Student: The target is a putative dehydrogenase from Nocardia, possibly just one domain of it. Its sequence is MRAQPTALEWVDWDGCAVDSELAMVRRLGRRLGYVVVSPPEESRLGPVELVRVLDVDAVIVPSPGHLHALTVDLLMHLVDVESV

The binder is a nanobody, numbered straight along its chain with no antibody scheme, and it starts as QVQLVESGGALVQPGGSLRLSCAASGFTFSSYTMRWYRQAPGKEREWVAAIRRIRREPTYEDSVKGRFTISRDDARNTVYLQMNSLKPEDTAVYYCAASGLYWDSSSRNYRDDEHWGQGTQVTVSS

Predicted starting complex, target first:
């Protein structure tokens, strides 16, 4: 991969299924042709702010319900939003 | 109701060119990211190229970069793959796929949507 499209992974970080959600999201990212990136470990930024800061091409979530509808709407004006 | 129909696959000599088309119907084409995949005999299907619903540069898998060009015509609901400098390793069934989110008024939320074509055979052989 070259100047490759990147995708921000976004899961329920406070939940009990983080590892399984990340695995699903990362598998989808590979299938869709993205290099998947994580939020910085100490970041408190939400996904709308992170897509700008990280300059990613997409956000990948386990399901659309992982984000409020308003957040999805805002993201879709900036990047692609993909769901497992 | 939703359809993606690929066409343009053929037998071609190494170094040749082909243009694949994928005609879409039954959904709001401009709201979807369009991708091409390919599957060679005995191998897993692999991503080849993408052209996103948001106006950004198309992206390509490394082995096709510089040889293949993806484009879309939203007025005709069609995505294309121009394949130049074809090699025997490009032999595969090529699939187009559409993905996106749509607003579902009954649930008042976004839902995931994905559609696939039936594929078109490209054979590069002398």
């Amino acid at each position: 991969m070259r100047a490759q499209p990147t995708a921000l992974e976004w899961v329920d970080w406070d939940g009990c299924a983080v590892d399984s959600e990340l695995a699903m999201v990362r598998r989808l990212g590979r299938r869709l042709g993205y290099v998947v990136v994580s939020p910085p470990e100490e970041s408190r930024l939400g996904p709308v702010e992170l897509v700008r800061v990280l300059d990613v091409d997409a956000v990948i979530v386990p399901s659309p319900g992982h984000l409020h509808a308003l957040t999805v709407d805002l993201l879709m004006h900036l990047v692609d939003v993909e769901s497992v | 109701q939703v359809q993606l129909v690929e066409s343009g696959g053929a037998l071609v000599q190494p170094g040749g060119s082909l243009r694949l088309s994928c005609a879409a119907s039954g959904f709001t084409f401009s709201s979807y990211t369009m991708r091409w995949y390919r599957q060679a005999p005995g191998k897993e299907r692999e991503w080849v190229a993408a052209i996103r619903r948001i106006r950004r540069e198309p992206t390509y898998e490394d082995s096709v970069k510089g040889r293949f060009t993806i484009s879309r015509d939203d007025a005709r609901n069609t995505v294309y793959l121009q394949m130049n400098s074809l090699k025997p390793e490009d032999t595969a069934v090529y699939y187009c796929a559409a993905s996106g989110l749509y607003w579902d008024s009954s649930s008042r939320n976004y839902r995931d949507d994905e559609h696939w074509g039936q594929g078109t055979q490209v054979t590069v052989s002398s």

Where does it sit?

Tutor: It covers a strand around target Asp80 and Glu82, helical residues including Leu32 and Met76, and a loop carrying Asp57. Acidic side chains lie beside hydrophobic ones there. All the structures and binding effects we discuss are computed, and none is measured.

Student: One variant has Arg35Phe and Arg53Trp. Binder Arg35, in CDR1, hydrogen-bonds to target Tyr34 and the Leu32 backbone and pairs with Glu82. Arg53, in CDR2, pairs with target Asp80 and bonds to the Met76 and Val79 backbones. What happens?

Tutor: Predicted binding is weaker, so the start remains our working design, the one each variant is built from. No reliable pose emerges, though neither aromatic side chain could replace a salt bridge.

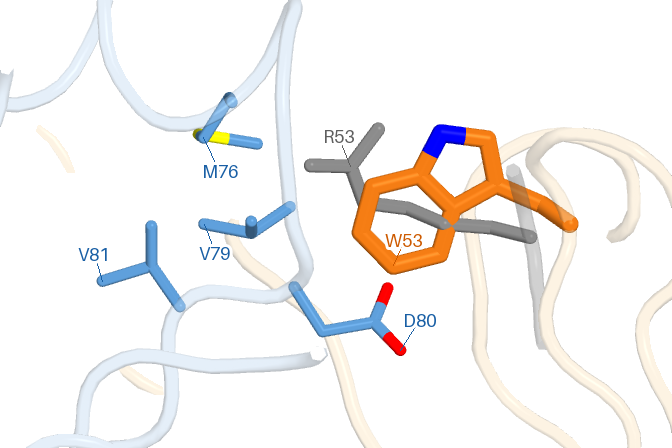
Arg53Trp is overlaid on the earlier pose, with the old side chain gray, the new one orange, and target Met76, Val79 and Asp80 blue. The close-ups each come from a single predicted structure, whose polar contacts are dashed; some don't hold up in repeat predictions, and the text doesn't count them.

Student: What about Arg52Lys, Arg53Met, Arg56His and Thr59Trp, all in CDR2? Between them, the arginines pair with target Asp57 and Asp80, while Thr59 rests against target Pro5.

Tutor: The set is predicted to be harmful. Its placement is uncertain, but removing positive charge opposite these aspartates is a plausible cause.

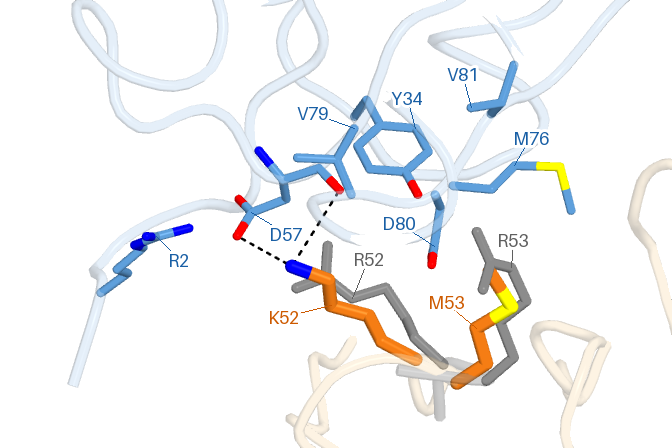
Arg52Lys and Arg53Met appear with target Asp57, Met76 and Asp80.

Student: And Arg35Tyr with Arg56Lys? The first arginine reaches target Leu32, Tyr34 and Glu82, and the second Asp57 and the Val56 backbone.

Tutor: This is expected to be a weaker binder. Lysine keeps the charge and tyrosine can donate a hydrogen bond, but without a dependable pose I cannot say which falls short.

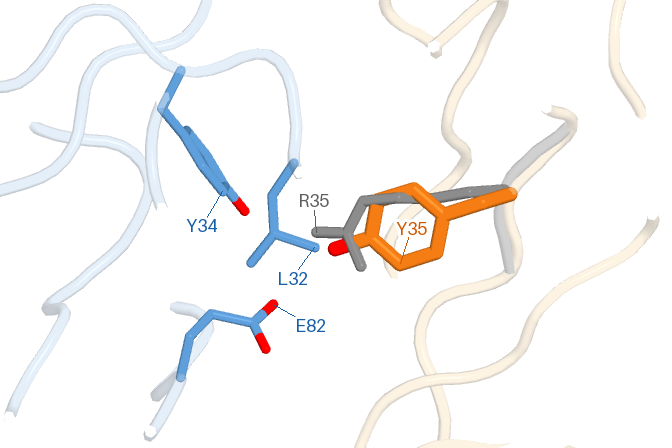
Arg35Tyr is overlaid on the earlier pose beside target Leu32, Tyr34 and Glu82.

Student: In CDR3, Arg111 grazes target Pro64 and Asp112 lies against target Ser83. How do Arg111Lys and Asp112Asn fare?

Tutor: The modelled interface improves, and this becomes the working design. Lys111 still only brushes Pro64, while Asn112 adds a hydrogen bond to the Ser83 backbone. Elsewhere, binder Arg55 gains a salt bridge to target Asp55, and Arg35 loses its bond to Tyr34. A neutral amide may suit this acidic neighbourhood better than a carboxylate, although neither mutation is tested alone.

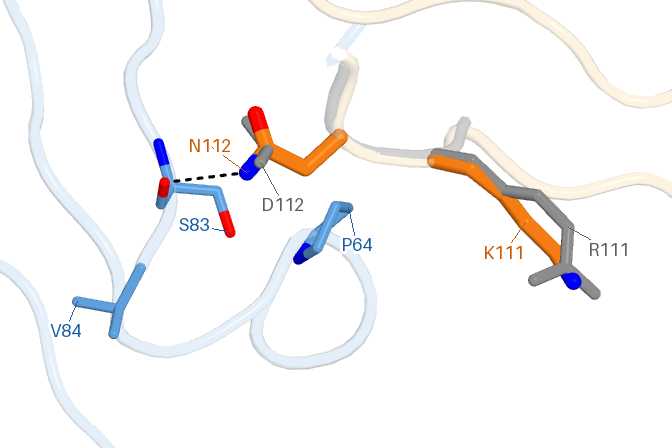
Asp112Asn and Arg111Lys appear with target Pro64, Ser83 and Val84.

Student: Take Arg35Met and Arg52Lys. Arg35 holds target Leu32 and Glu82, and Arg52 bridges target Asp57 and Asp80.

Tutor: Predicted binding is much weaker, with no trustworthy arrangement to inspect. Methionine cannot pair with Glu82, and lysine offers fewer hydrogen-bonding directions than arginine, so either could contribute.

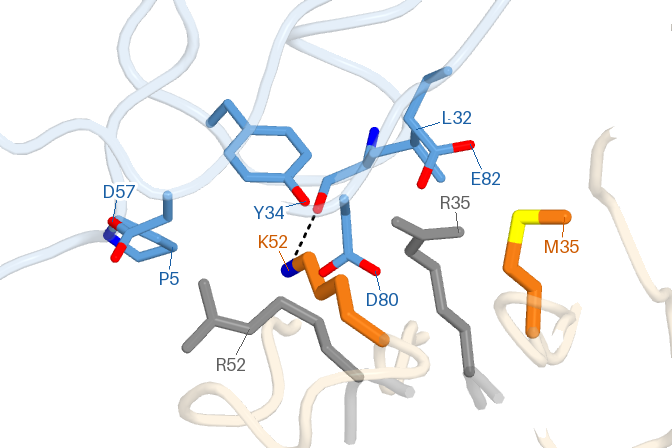
Arg52Lys and Arg35Met are shown with target Leu32, Asp57, Asp80 and Glu82.

Student: Another variant combines Thr33Ser, Arg35Ser, Arg53Lys and Tyr110Gly. Thr33 and Arg53 engage target Asp80, Arg35 engages Glu82, and Tyr110 covers target Pro64, Ala69, Val72, Asp73 and Met76.

Tutor: Together they are predicted to be very damaging. The new contacts are unclear, but glycine has no side chain, so it probably leaves that helical patch bare.

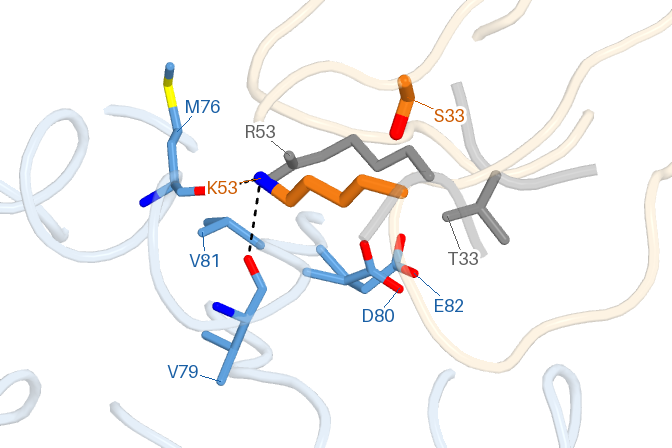
Arg53Lys and Thr33Ser are drawn with target Met76, Asp80 and Glu82.

Student: What of Ile54His, Tyr102Thr, Arg108Pro and Asn112Leu? Ile54 lies along target His77 to Asp80, and Asn112 bonds to Ser83. The other two, in CDR3, have no lasting target contact.

Tutor: A far weaker binder is expected, and its position is unresolved. Leucine lacks the amide for hydrogen bonding and proline might distort the loop, but the blame cannot be divided.

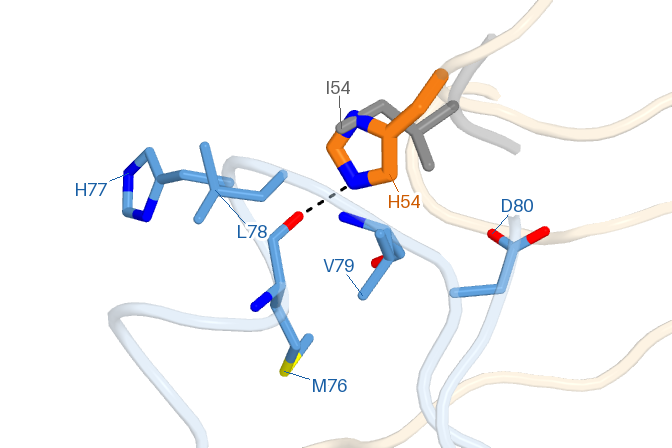
Ile54His is shown beside target Met76 through Asp80.

Student: Suppose CDR3 gets Leu101Ile and Tyr110Lys. Leu101 touches target Met76 and Val81, while Tyr110 covers the helical patch and hydrogen-bonds to Asp73.

Tutor: That pair is predicted to be highly harmful. The geometry is doubtful, but a charged, flexible lysine seems a poor substitute for a ring on a largely hydrophobic surface.

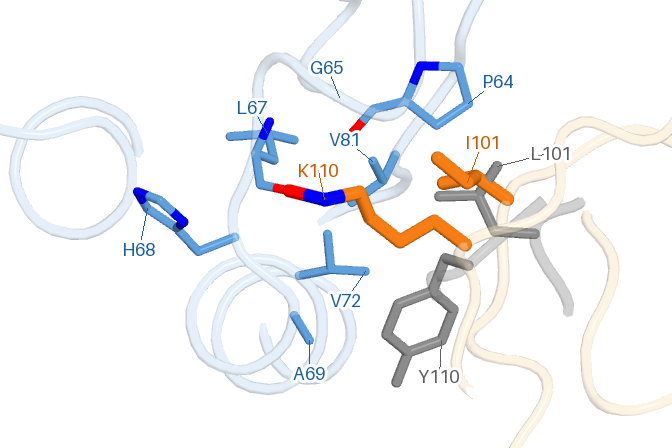
Tyr110Lys and Leu101Ile appear with target Pro64, Ala69, Val72 and Val81.

Student: How about Arg52Ser, Arg53Pro, Ile54Phe and Asn112Ile? The CDR2 residues contact target Asp57 and the stretch from Met76 to Asp80, and Asn112 meets Ser83.

Tutor: Predicted binding is again far weaker, and no clear binding mode appears. Both arginines facing Asp80 are gone, and proline constrains the backbone, which might reshape CDR2.

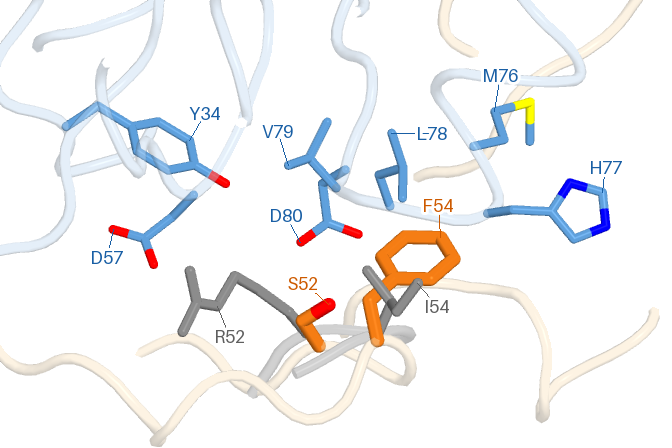
Ile54Phe and Arg52Ser are overlaid on the earlier pose near target Asp57, Val79 and Asp80.

Student: Then Arg35Trp with Glu114Gln? Arg35 pairs with target Glu82, and Glu114, in CDR3, with target Arg31.

Tutor: They are predicted to be tolerated, with about no change, so the working design stays. The pose shifts: Trp35 lies against target Leu28, Arg31 and Leu32, while Gln114 makes no persistent contact. Binder Arg52 gains a hydrogen bond to target Tyr34, but binder Thr33 and Tyr37 lose theirs to Asp80 and Arg31. New packing may offset the lost salt bridges.

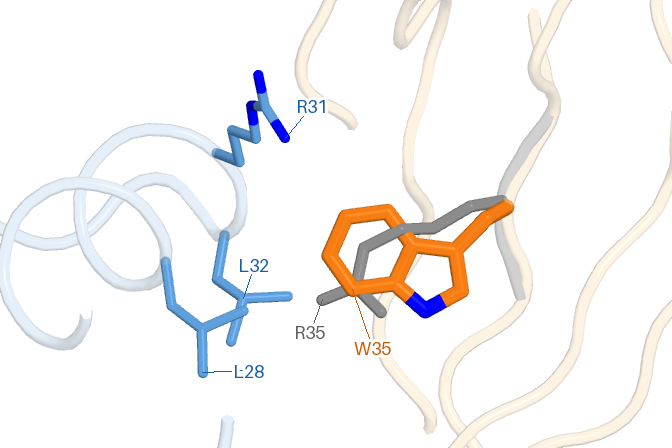
Arg35Trp is shown with target Leu28, Arg31 and Leu32, the old binder overlaid on the new pose.

Student: Leu101Glu and Trp103Leu change residues that touch target Met76 and Val81, and Ala69, respectively. What follows?

Tutor: These mutations are predicted to be damaging. I have no firm pose, but a carboxylate would probably be unwelcome among hydrophobic side chains near an acidic strand.

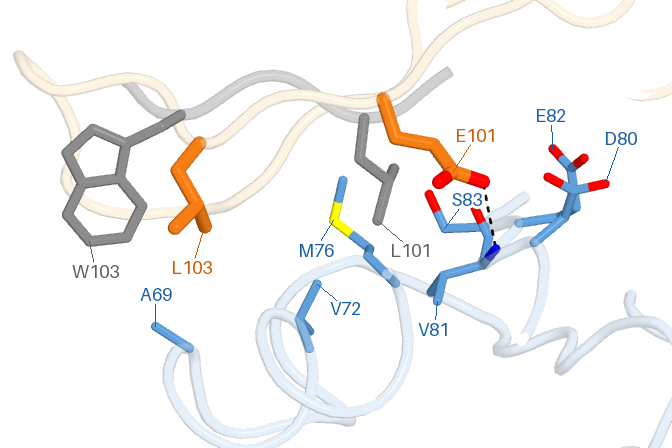
Leu101Glu and Trp103Leu appear with target Ala69, Met76 and Val81.

Student: Consider Arg55Leu, Thr59Glu, Ser99Lys and Leu101Trp. On the target, Arg55 pairs with Asp55 and Asp57, Thr59 touches Pro5, Ser99 hydrogen-bonds to Glu82, and Leu101 meets Met76 and Val81.

Tutor: This is expected to be a much weaker binder. It cannot be placed reliably, so lost charge pairing at 55 and crowding at 99 and 101 are only possibilities.

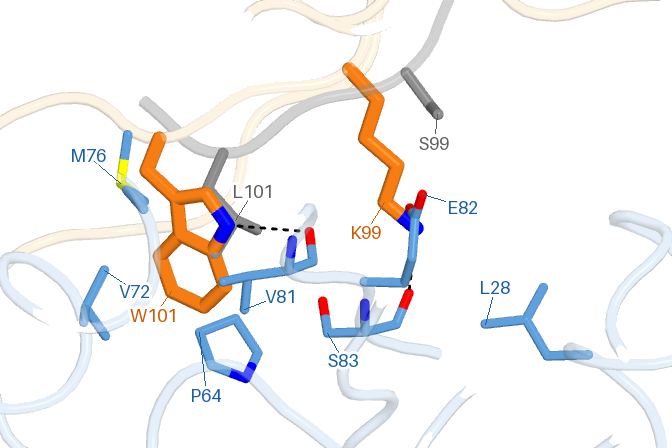
Leu101Trp and Ser99Lys are drawn with target Met76, Val81 and Glu82.

Student: What about Arg52His, Ser99Thr, Trp103Tyr and Tyr110Phe? Arg52 bridges target Asp57 and Asp80, Ser99 bonds to Glu82, Trp103 touches Ala69, and Tyr110 covers the helical patch.

Tutor: Predicted binding is stronger, and all four enter the working design. His52 hydrogen-bonds to Asp80, Thr99 keeps the bond to Glu82, and Tyr103 only skims Ala69. Phe110 covers Ala69, Val72, Asp73 and Met76 without the hydroxyl's hydrogen bond. Binder Arg56 gains a salt bridge to Asp57, perhaps standing in for Arg52, while Arg55 loses its bridge to Asp55. No single mutation can take the credit.

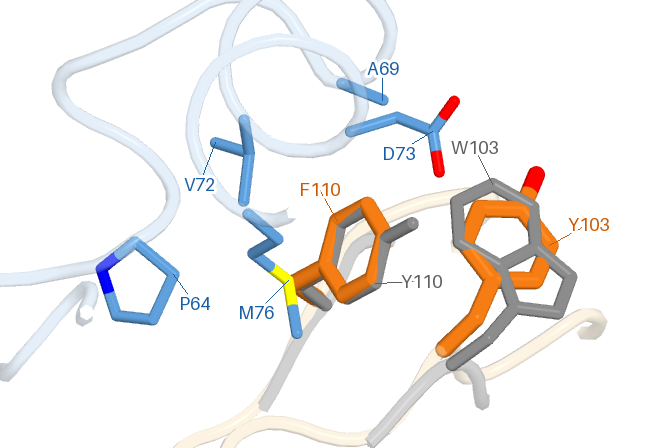
Tyr110Phe and Trp103Tyr appear with target Ala69, Val72, Asp73 and Met76.

Student: And if His52Arg restores the arginine, alongside Ile54His? His52 bonds to target Asp80, and Ile54 now touches Val79.

Tutor: The modelled interface deteriorates. Arg52 regains its salt bridges to Asp57 and Asp80, but His54 makes only glancing contact and binder Thr33 loses its bond to Asp80. Hydrophobic packing at 54 may matter more than the recovered charge.

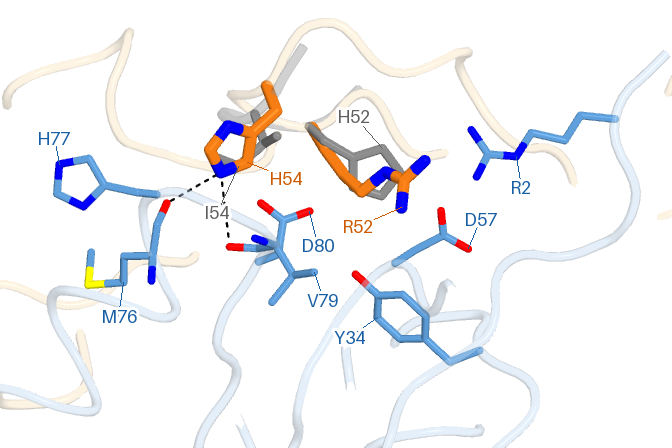
His52Arg and Ile54His are shown with target Asp57, Val79 and Asp80.

Student: How do Thr59Met and Asn112His do, given that Thr59 touches target Pro5 and Asn112 bonds to the Ser83 backbone?

Tutor: They are predicted to be harmful. Met59 adds contact with target Tyr34 and His112 adds a hydrogen bond to Glu82, but binder His52 and Phe110 lose packing against Asp80 and Asp73, respectively. The larger side chains may disturb the fit elsewhere.

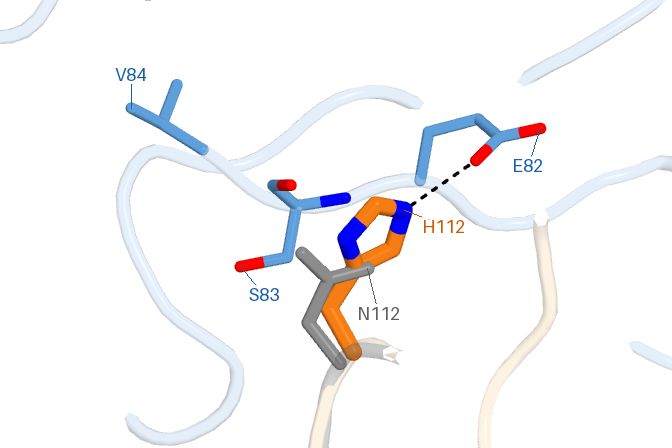
Asn112His is drawn with target Glu82, Ser83 and Val84.

Student: Phe29Val in CDR1 and Ser105Pro in CDR3 replace residues with no consistent target contact. What is the result?

Tutor: They are predicted to be strongly advantageous, and both join the working design. Neither new residue holds the target. Binder Arg55 gains packing, a backbone hydrogen bond and a salt bridge with target Asp55, while His52 lets go of Asp80. The contacts do not readily explain so large a gain, though a change in loop shape or stiffness might.

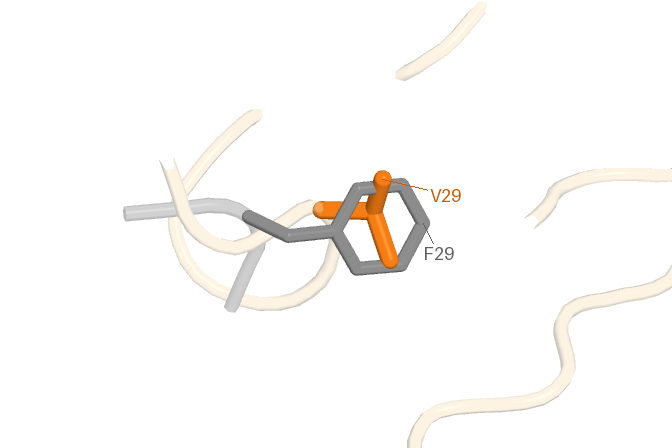
Phe29Val is shown with no target residue near enough to draw.

Student: What happens with Arg35Ile and Arg53Leu? These arginines still pair with target Glu82 and Asp80 and bond to the target's backbone.

Tutor: The modelled interface deteriorates sharply. Ile35 keeps only contact with Leu32, and Leu53 bonds to Asp80 through its own backbone. Binder Thr33 and Tyr37 lose hydrogen bonds too. Unlike tryptophan at 35, these side chains seem to offer little in exchange for the polar contacts.

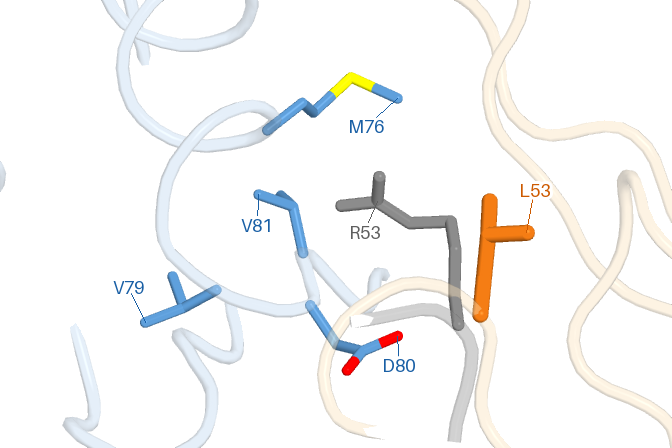
Arg53Leu appears with target Met76, Val79, Asp80 and Val81.

Student: And Arg55Gly with Leu101Ile? Arg55 grips target Asp55, Val56 and Asp57, and Leu101 touches Pro64, Met76 and Val81.

Tutor: Predicted binding is much weaker. Gly55 has no hold on the acidic loop, and Ile101 keeps Met76 and Val81 but misses Pro64. Binder Arg56 picks up Asp55, apparently without making up the difference. Losing Arg55 is a likely cause, although isoleucine's different branching may also count.

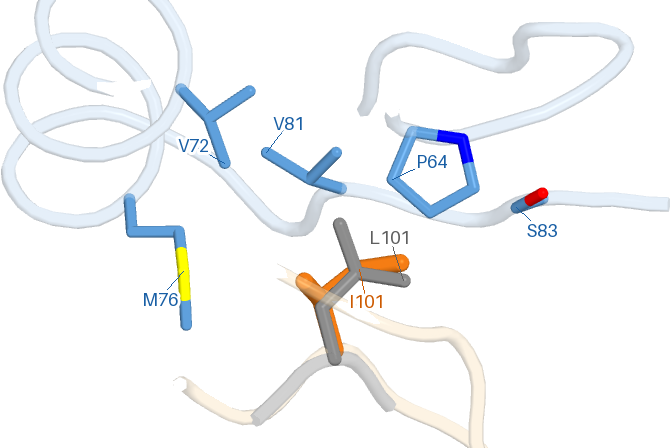
Leu101Ile is shown with target Pro64, Met76 and Val81.

Student: What about Gly100Val and Phe110Tyr? Gly100, in CDR3, just brushes target Glu82, and Phe110 covers the helical patch.

Tutor: The pair is predicted to be severely damaging. Tyr110 keeps the packing and restores the hydrogen bond to Asp73, Val100 grazes Met76, and binder Arg55 loses target Asp55. Since earlier working designs accommodate Tyr110, I suspect valine alters a loop conformation that glycine allows, but that is not isolated.

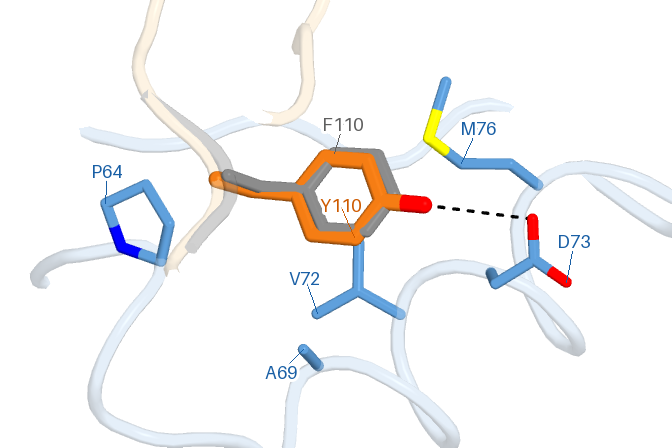
Phe110Tyr is drawn with target Ala69, Val72, Asp73 and Met76.

Student: Which design comes out best overall?

Tutor: The one carrying Phe29Val, Arg52His, Ser99Thr, Trp103Tyr, Ser105Pro, Tyr110Phe, Arg111Lys and Asp112Asn. It is expected to be a far stronger binder than the start, and its interface is modelled with confidence. Its sequence is QVQLVESGGALVQPGGSLRLSCAASGFTVSSYTMRWYRQAPGKEREWVAAIHRIRREPTYEDSVKGRFTISRDDARNTVYLQMNSLKPEDTAVYYCAATGLYYDPSSRNFKNDEHWGQGTQVTVSS

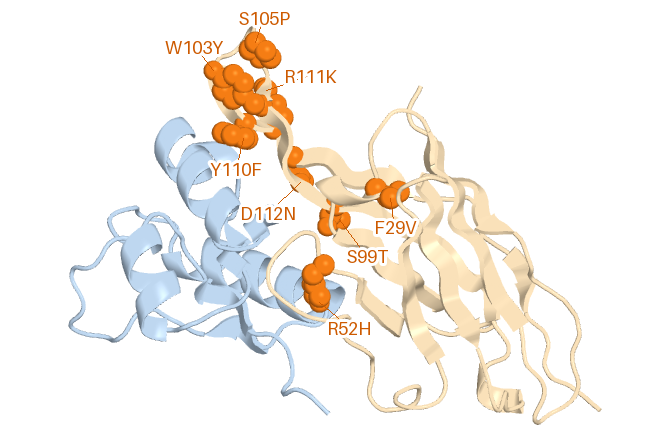
The whole final complex shows the target in pale blue and the binder in pale orange, with side chains that differ from the start as orange spheres.

Student: So what does this target want from a binder?

Tutor: The predictions favor arginines that meet its acids while also bonding to its backbone: binder Arg35 at Glu82, Arg53 at Asp80, and Arg55 and Arg56 around Asp57. Small polar side chains complete the strand contacts, with binder Thr33 at Asp80, Thr99 at Glu82 and Asn112 at Ser83. Binder Tyr37 and Glu114 hold target Arg31.

They also favor well-fitted hydrophobic groups: binder Phe110 on the helical patch, Leu101 against Met76 and Val81, Ile54 along Val79, and framework Trp47 against Leu32. Val29 and Pro105 are favored as a pair, despite lacking steady contact.

They argue against stripping arginines from 53 and 55, placing charge at 101 or 110, or enlarging Gly100. Arg35 gives way harmlessly only in the tryptophan variant with its shifted pose, whereas position 52 does not need arginine. Since every variant combines mutations, these preferences remain inferences, and an added contact is worth having only if the rest of the modelled interface holds.